Q: The target is an addiction module antidote protein from Enterobacterales.

Target sequence: MKMFNPPHAGEVIAGIMEDLNIGIRELARALAIAPSTASRMVSGTTTITPEMAIKLAAVLGSTPEMWLRIQATYSLEKAQKNVDLSKLNTSYKPQPLNS

Starting binder: MDELLELKEERYNRAQEIYENSSDGDPEELEKALEMLKEAREILRERREELRSEPETEENSEYLEAIAMLRAKIRRLMRRIERLLRRR

Folding the sequences together gives this model.
């Protein structure tokens, strides 16, 4: 399912924090990171790394793959606004077969 | 197909329309939009818990991801509407 204007991972994290009634300090302790790092992650100014995705899955649930896909979906939408495809050689792309 | 997810996305879109069309805001319309969003977000939370109690499948993982993303978008819109209501 494609979603317009997808959230960054920090927004998803913030929603879970509300469900659990925890703040930045509790999140940082649970993830074994500095409060400033937790704050930047929740505000969306940092990219979710595979290491962080593993920690998030262990602490907040779901899977590391889900956290990485959320980050990738957001990053891809942001990047698509700035990438000009018209100058690319697309001749290697497979063509749909009419069979 | 998850009809519940589609229905709640439609509620989000309607609330977004109310928010975008509110100049200095009819507080009654904004409060209605906020209530629709609160209800949708809670229903999605319940759906999430249902799916978490089921065996892990690729299809359920996709639904859980979509629910998490829609709930985050709903929260973002709720906060925007709440800020407008506080200006009164």
């Amino acid at each position: 399912m494609k979603m317009f204007n997808p959230p960054h991972a920090g927004e998803v994290i913030a929603g879970i924090m509300e469900d659990l009634n925890i703040g930045i300090r509790e999140l940082a302790r649970a993830l074994a990171i500095a409060p400033s790092t937790a704050s930047r992650m929740v505000s969306g100014t940092t990219t979710i790394t595979p290491e962080m995705a593993i920690k998030l899955a262990a602490v907040l649930g779901s899977t590391p793959e889900m956290w990485l896909r959320i980050q990738a979906t957001y990053s891809l939408e942001k990047a698509q606004k700035n990438v000009d495809l018209s100058k690319l050689n697309t001749s290697y792309k497979p063509q749909p077969l009419n069979s | 197909m998850d009809e519940l997810l589609e229905l709640k996305e439609e509620r989000y879109n309607r609330a977004q329309e109310i928010y975008e069309n509110s100049s200095d805001g009819d507080p009654e319309e904004l409060e209605k939009a906020l209530e629709m969003l609160k209800e949708a977000r809670e229903i999605l939370r319940e759906r999430r818990e249902e799916l978490r109690s089921e065996p892990e499948t690729e299809e359920n993982s996709e639904y859980l991801e979509a629910i998490a993303m829609l709930r985050a978008k709903i929260r973002r819109l709720m906060r925007r509407i709440e800020r407008l209501l506080r200006r009164r």

A: Every structure and outcome here comes from computer prediction, with no binding measured.

Q: The first mutant is K73→R + R75→L. What do those binder residues touch, and how does it fare?

A: K73 lies against the target's M3 and P7 and hydrogen-bonds to its F4 backbone; R75 rests on its A14 and salt-bridges to E18. The pair is computed to be unfavorable. R73 drops the hydrogen bond, and L75 gives up both the charge and most of the packing. Either loss could be responsible.

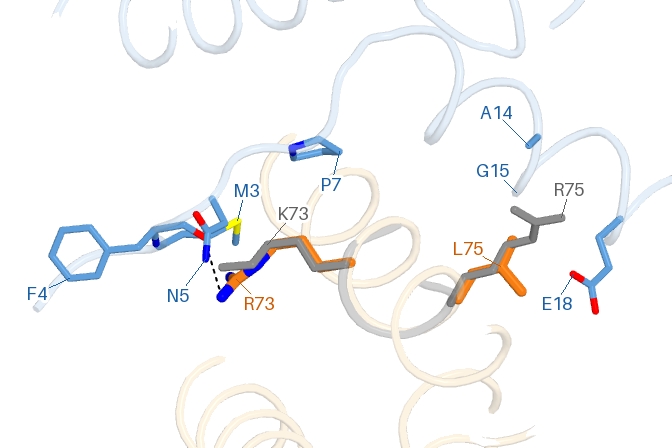
K73→R + R75→L near target M3, F4, P7, A14 and E18, with old side chains gray, new ones orange and target residues blue. In every panel, a dashed line is a polar contact in that particular model; the discussion ignores those that don't recur across predictions.

Q: What about E65→Y + R75→Y?

A: Besides R75, this replaces E65, which contacts the target's M66 and pairs with its R69. The computed effect is neutral, so the starting design remains the incumbent. Y65 meets target R69 and I70 and hydrogen-bonds to T73, while Y75 covers A14, G15 and E18. Broad ring contacts may offset the lost salt bridges, helped by binder E62 pairing with target R69.

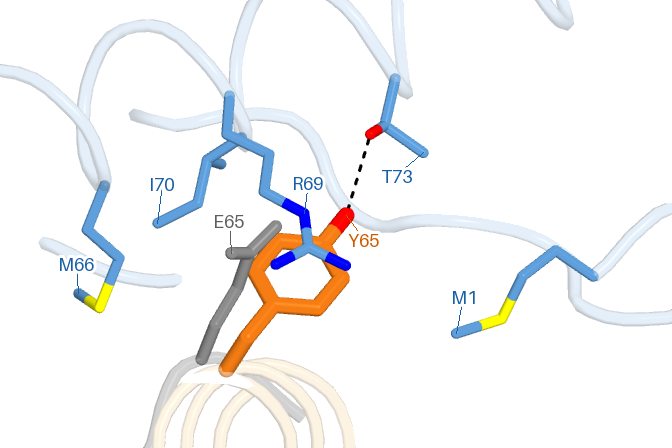
E65→Y beside target M66, R69, I70 and T73.

Q: And M69→L + R75→P?

A: M69 nestles among the target's M3, P6, P7, I70 and T73, while R75 holds its E18. This is computed to be strongly unfavorable, with no reliable placement of the binder. Proline probably disrupts the binder's third helix, and branched leucine may fit poorly where flexible methionine sat.

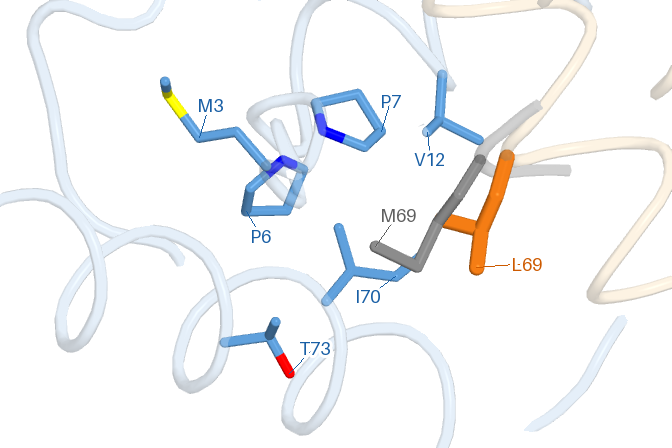
M69→L among target M3, P6, P7, I70 and T73.

Q: How does E56→T + A66→V do?

A: E56, in a binder loop, grazes the target's T63, and A66 grazes its M3. The prediction is essentially unchanged. T56 has no lasting contact and V66 only brushes target M1 and M3, so little seems to be gained or lost.

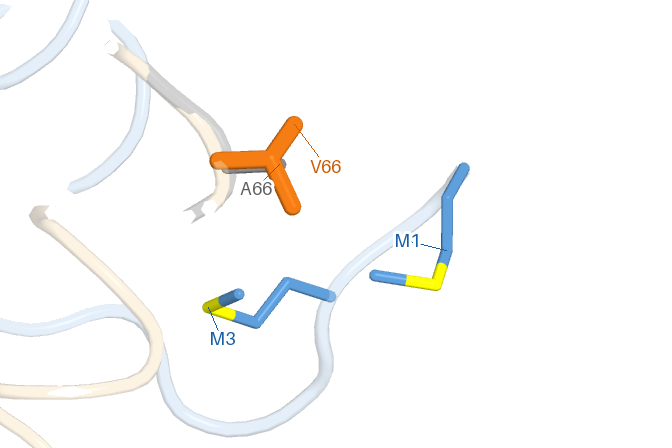
A66→V near target M1 and M3.

Q: Next, L70→F + R75→S?

A: L70 skims the target's M3, and R75 spans its A14 and E18. Together the changes are computed to be unfavorable, and the binding pose becomes uncertain. Serine is probably too short to replace arginine's contacts, though the bulkier F70 could contribute.

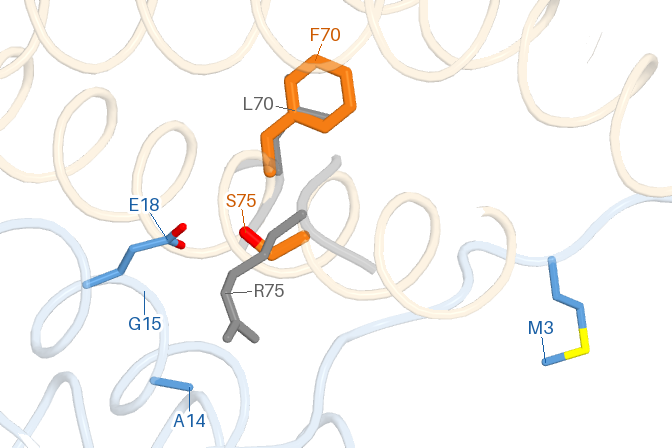
L70→F + R75→S with target M3, A14, G15 and E18.

Q: What of M69→L + R75→E?

A: Again this alters the methionine beside target P7 and I70 and the arginine paired with target E18. It is computed to be highly unfavorable, leaving no dependable pose. Glutamate would plausibly repel E18. Both mutants containing L69 fare badly, but each also changes position 75, so leucine's share is unknown.

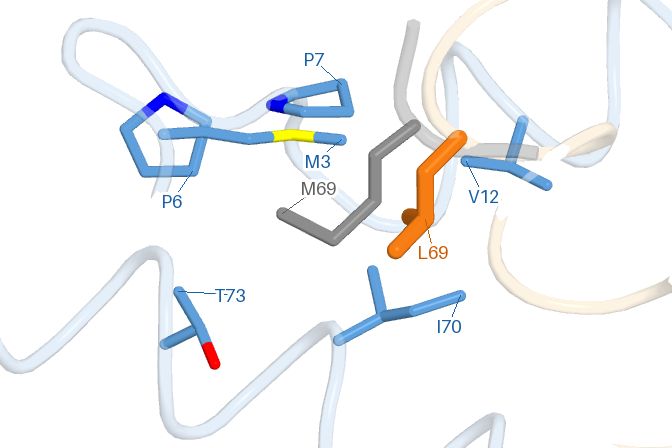
M69→L with target P6, P7, V12 and I70.

Q: Take A68→Q + R71→F.

A: A68 lightly contacts the target's V12, and R71 salt-bridges to its D19. The result is computed to be unfavorable. Q68 merely brushes target V12, I16 and S62, and F71 finds no stable partner, although binder R45 takes up D19. A polar amide may suit the greasy V12 and I16 poorly, and the ring offers nothing for the lost charge.

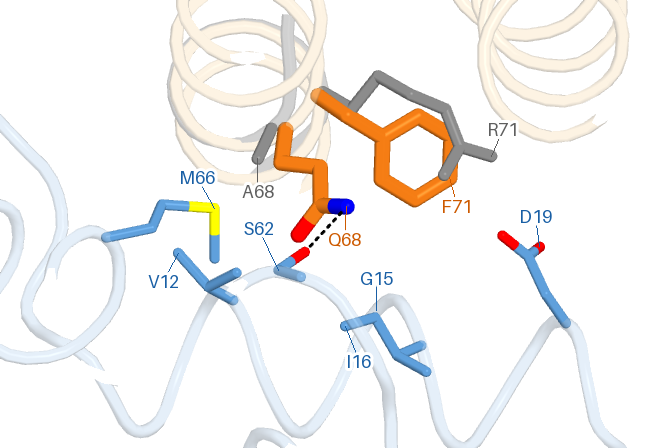
A68→Q + R71→F near target V12, I16, D19 and S62.

Q: And R41→S + A72→E?

A: R41 pairs with the target's E18, and A72 tucks against its P7, E11 and V12. The combination is computed to be very unfavorable, and the complex cannot be modelled with confidence. Glutamate likely crowds a tight spot while bringing negative charge toward E11; the effect of S41 cannot be separated.

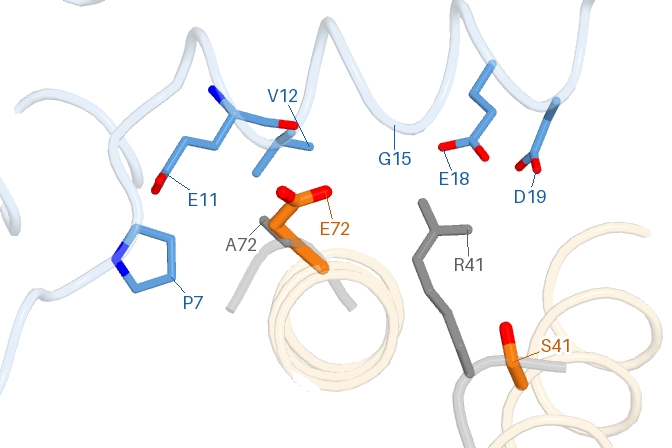
R41→S + A72→E with target P7, E11, V12 and E18.

Q: What does L5→I + S22→A do?

A: Both lie in the binder's first helix, where L5 touches the target's M1 and S22 has no regular partner. The computed outcome is about even. I5 keeps the M1 contact and A22 stays uninvolved, as one might expect of mild swaps outside the main interface.

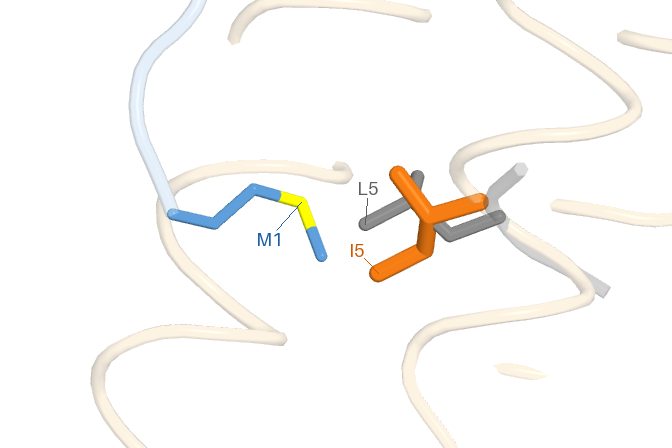
L5→I beside target M1.

Q: How about E56→R + R76→Y?

A: E56 only skirts the target's T63, whereas R76 hydrogen-bonds to its N5 backbone and salt-bridges to E11. This mutant is computed to be strongly unfavorable, with no trustworthy pose. Losing R76's double attachment is the likelier cause, though reversing the charge at 56 may add to it.

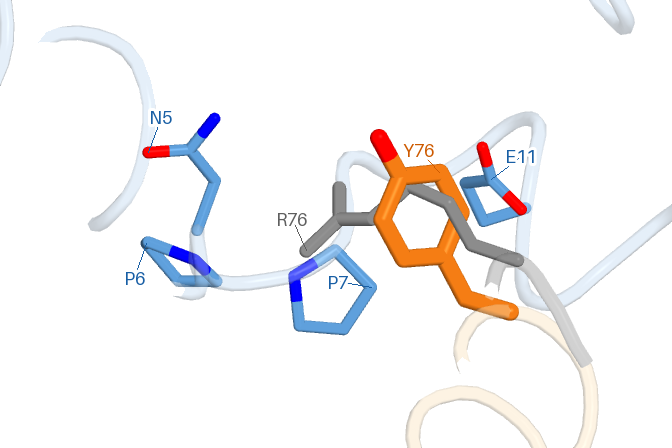
R76→Y near target N5, P6, P7 and E11.

Q: Then R41→Y + R52→L?

A: In the binder's second helix, R41 bridges to the target's E18 and R52 just reaches its L60. The pair is computed to be strongly favorable and becomes the incumbent. Y41 only grazes target G15, E18 and D19, but L52 settles against the target's G61–S62 loop. Binder R48 leaves target D19 to lie on I16 and hydrogen-bond to the L60 backbone, and binder S61 bonds to target R69. Closer seating against that loop may explain the gain, though neither change is tested alone.

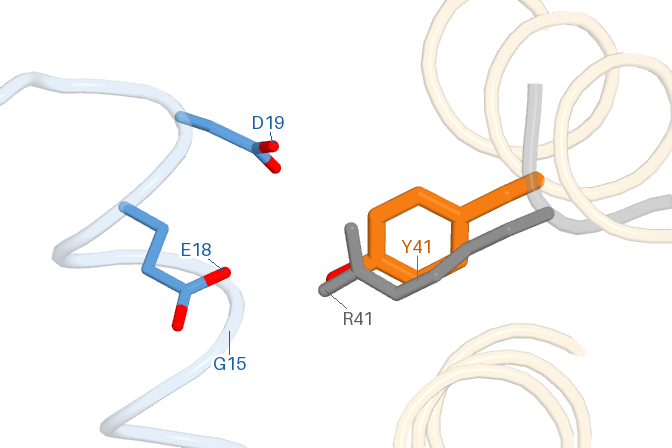
R41→Y near target G15, E18 and D19.

Q: From that incumbent, what about E65→N + K73→F?

A: E65 contacts the target's M66 and R69, while K73 now only brushes its P7. The changes are computed to be unfavorable. F73 spreads across target M1, M3 and N5 through P7, but N65 retains only M66, and binder S61 loses its bond to target R69. Although binder E62 pairs with R69, a shorter reach at 65 may outweigh the new ring contacts.

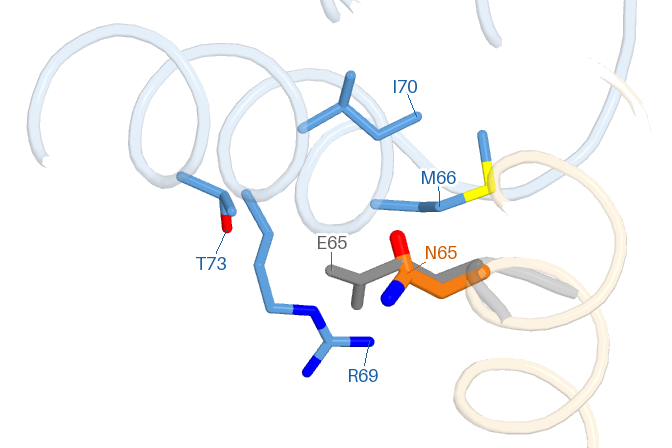
E65→N beside target M66, R69, I70 and T73.

Q: And A68→L + A72→D?

A: A68 sits on the target's V12 and A72 on its P7. This pairing is computed to be unfavorable. L68 extends to target I16 and M66, a reasonable hydrophobic match. D72, however, puts negative charge near target E11, and binder R76 loses its bridge to E11 as R75 takes it up. Repulsion seems the likelier problem, consistent with the earlier glutamate at 72.

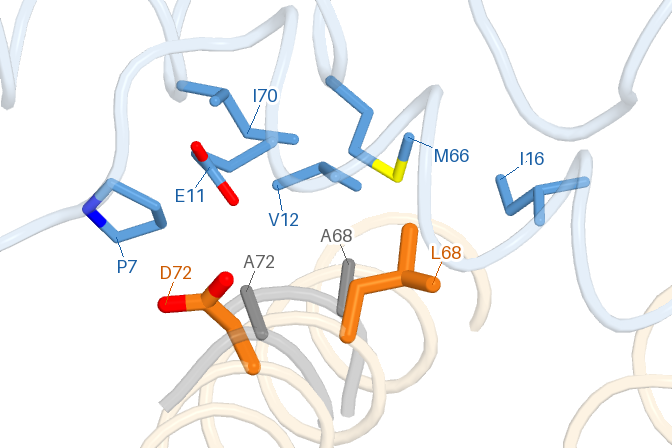
A68→L + A72→D among target P7, E11, V12, I16 and M66.

Q: What happens with E56→L + R76→S?

A: E56 now rests on the target's T63, and R76 still holds its N5 and E11. The mutant is computed to be unfavorable. L56 preserves the T63 contact, but S76 scarcely reaches E11, which points to the loss of arginine's length and charge.

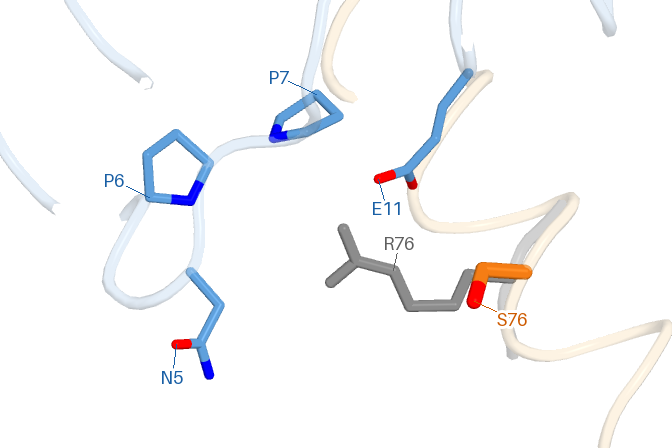
R76→S near target N5 and E11.

Q: And with E56→T + R76→F?

A: The same contacts, with target T63, N5 and E11, are in play. This too is computed to be unfavorable. T56 hardly reaches T63, and F76 lies on target F4. Ring packing apparently cannot replace a hydrogen bond and a salt bridge.

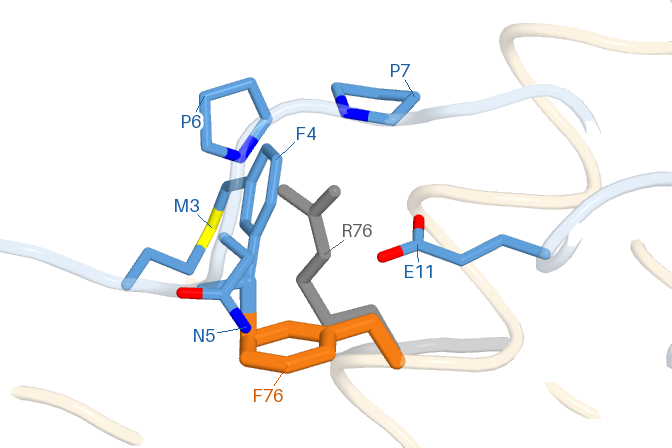
R76→F with target F4, N5 and E11.

Q: Consider A68→I + R76→Y.

A: A68 contacts the target's V12, and R76 links its N5 and E11. The effect is computed to be severely unfavorable. I68 meets target M66 instead, and Y76 leans on E11 without a charge pair. The binder shifts, and its R48 and L52 lose their hold on target I16, L60 and G61. Losing R76 while adding branched bulk at 68 may unseat it.

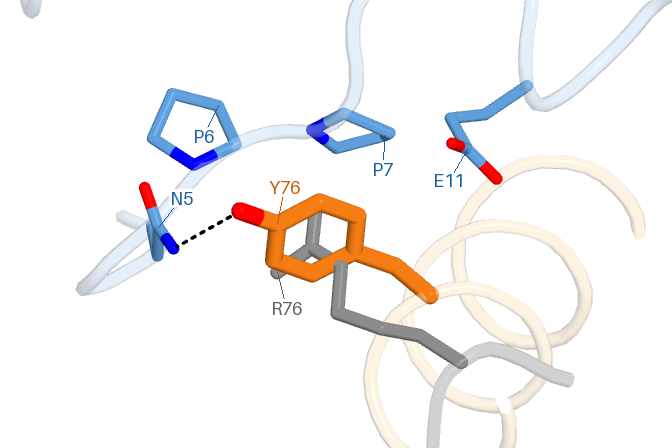
R76→Y beside target N5, P7 and E11.

Q: What about K8→Q + E56→M?

A: K8 makes no consistent target contact, and E56 lies on the target's T63. This is computed to be favorable, giving a new incumbent. Q8 stays clear of the target, while M56 covers its S62 and T63. Binder S61 gains contacts with both, although L52 lets go of S62. A long, flexible, uncharged side chain plausibly fits this loop better, but Q8 could help indirectly.

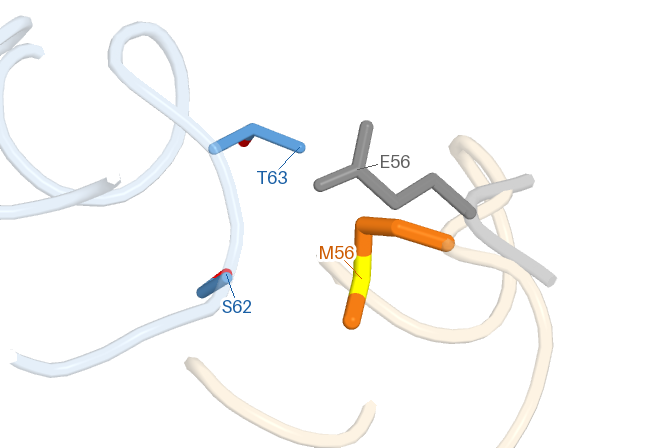
E56→M beside target S62 and T63.

Q: How does A68→L + R71→M compare with that incumbent?

A: A68 touches the target's V12, and R71 pairs with its D19. The computed difference is negligible, so the incumbent stays. L68 adds target I16 and M66, while M71 only skims D19. Binder Y41 and R48 take up D19, at the expense of R48's contacts with target I16 and L60. Gains and losses seem to cancel.

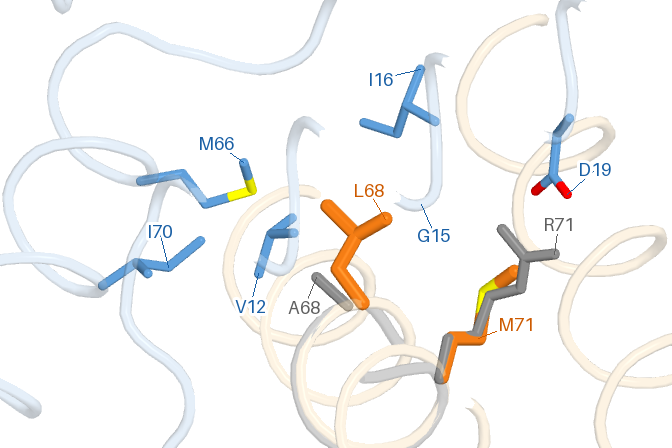
A68→L + R71→M near target V12, I16, D19 and M66.

Q: And L64→D + E65→L?

A: L64 rests against the target's S62, and E65 contacts its M66 and salt-bridges to R69. The pair is computed to be highly unfavorable. D64 hydrogen-bonds to S62, and L65 meets target M66, R69 and I70, with binder E62 pairing with R69. Yet binder S61 loses its contacts with target S62, T63 and R69. Disturbing that network, perhaps by partly burying aspartate, may be the cost.

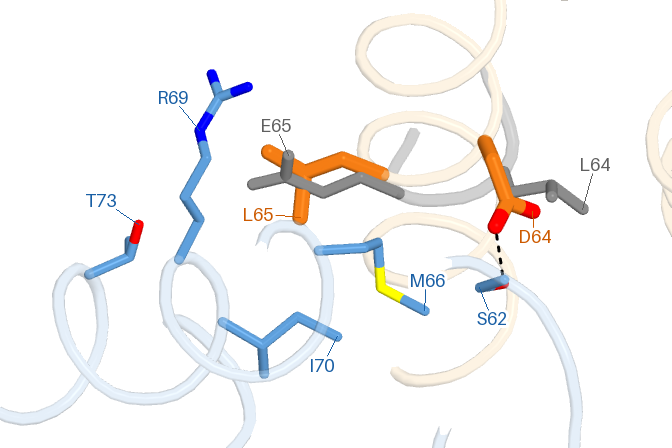
L64→D + E65→L with target S62, M66, R69 and I70.

Q: Which design is best overall?

A: The one carrying K8→Q + R41→Y + R52→L + E56→M. It is computed to be far more favorable than the start, with a confidently modelled interface.

Final binder: MDELLELQEERYNRAQEIYENSSDGDPEELEKALEMLKEAYEILRERREELLSEPMTEENSEYLEAIAMLRAKIRRLMRRIERLLRRR

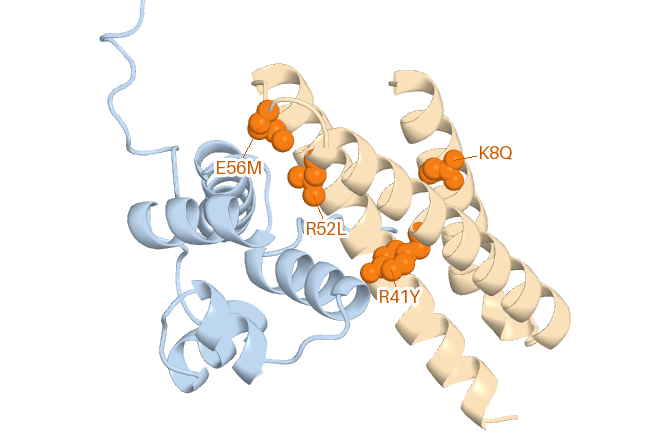
The final complex, with the target pale blue, the binder pale orange and side chains that differ from the start as orange spheres.

Q: What does this target want from a binder?

A: The predictions favor arginines facing its acidic helix: binder R76 for target E11 and the N5 backbone, R75 for E18, and R71 for D19. Every mutant replacing R76 fares worse, whereas Y75 and M71 each appear in a neutral pair.

In the middle, they favor binder M69 against target P7, I70 and T73, a small alanine at 72, and alanine or possibly leucine at 68 over target V12.

Along the target's L60–T63 loop, they favor hydrophobic side chains at binder positions 52, 56 and 64, with R48 and S61 supplying hydrogen bonds. Binder E58 and E65 complement target R69.

They argue against acids at 64, 72 or 75, proline in the third helix, and trading R76 for ring packing. Because all changes come in pairs, these preferences for single positions remain inferences.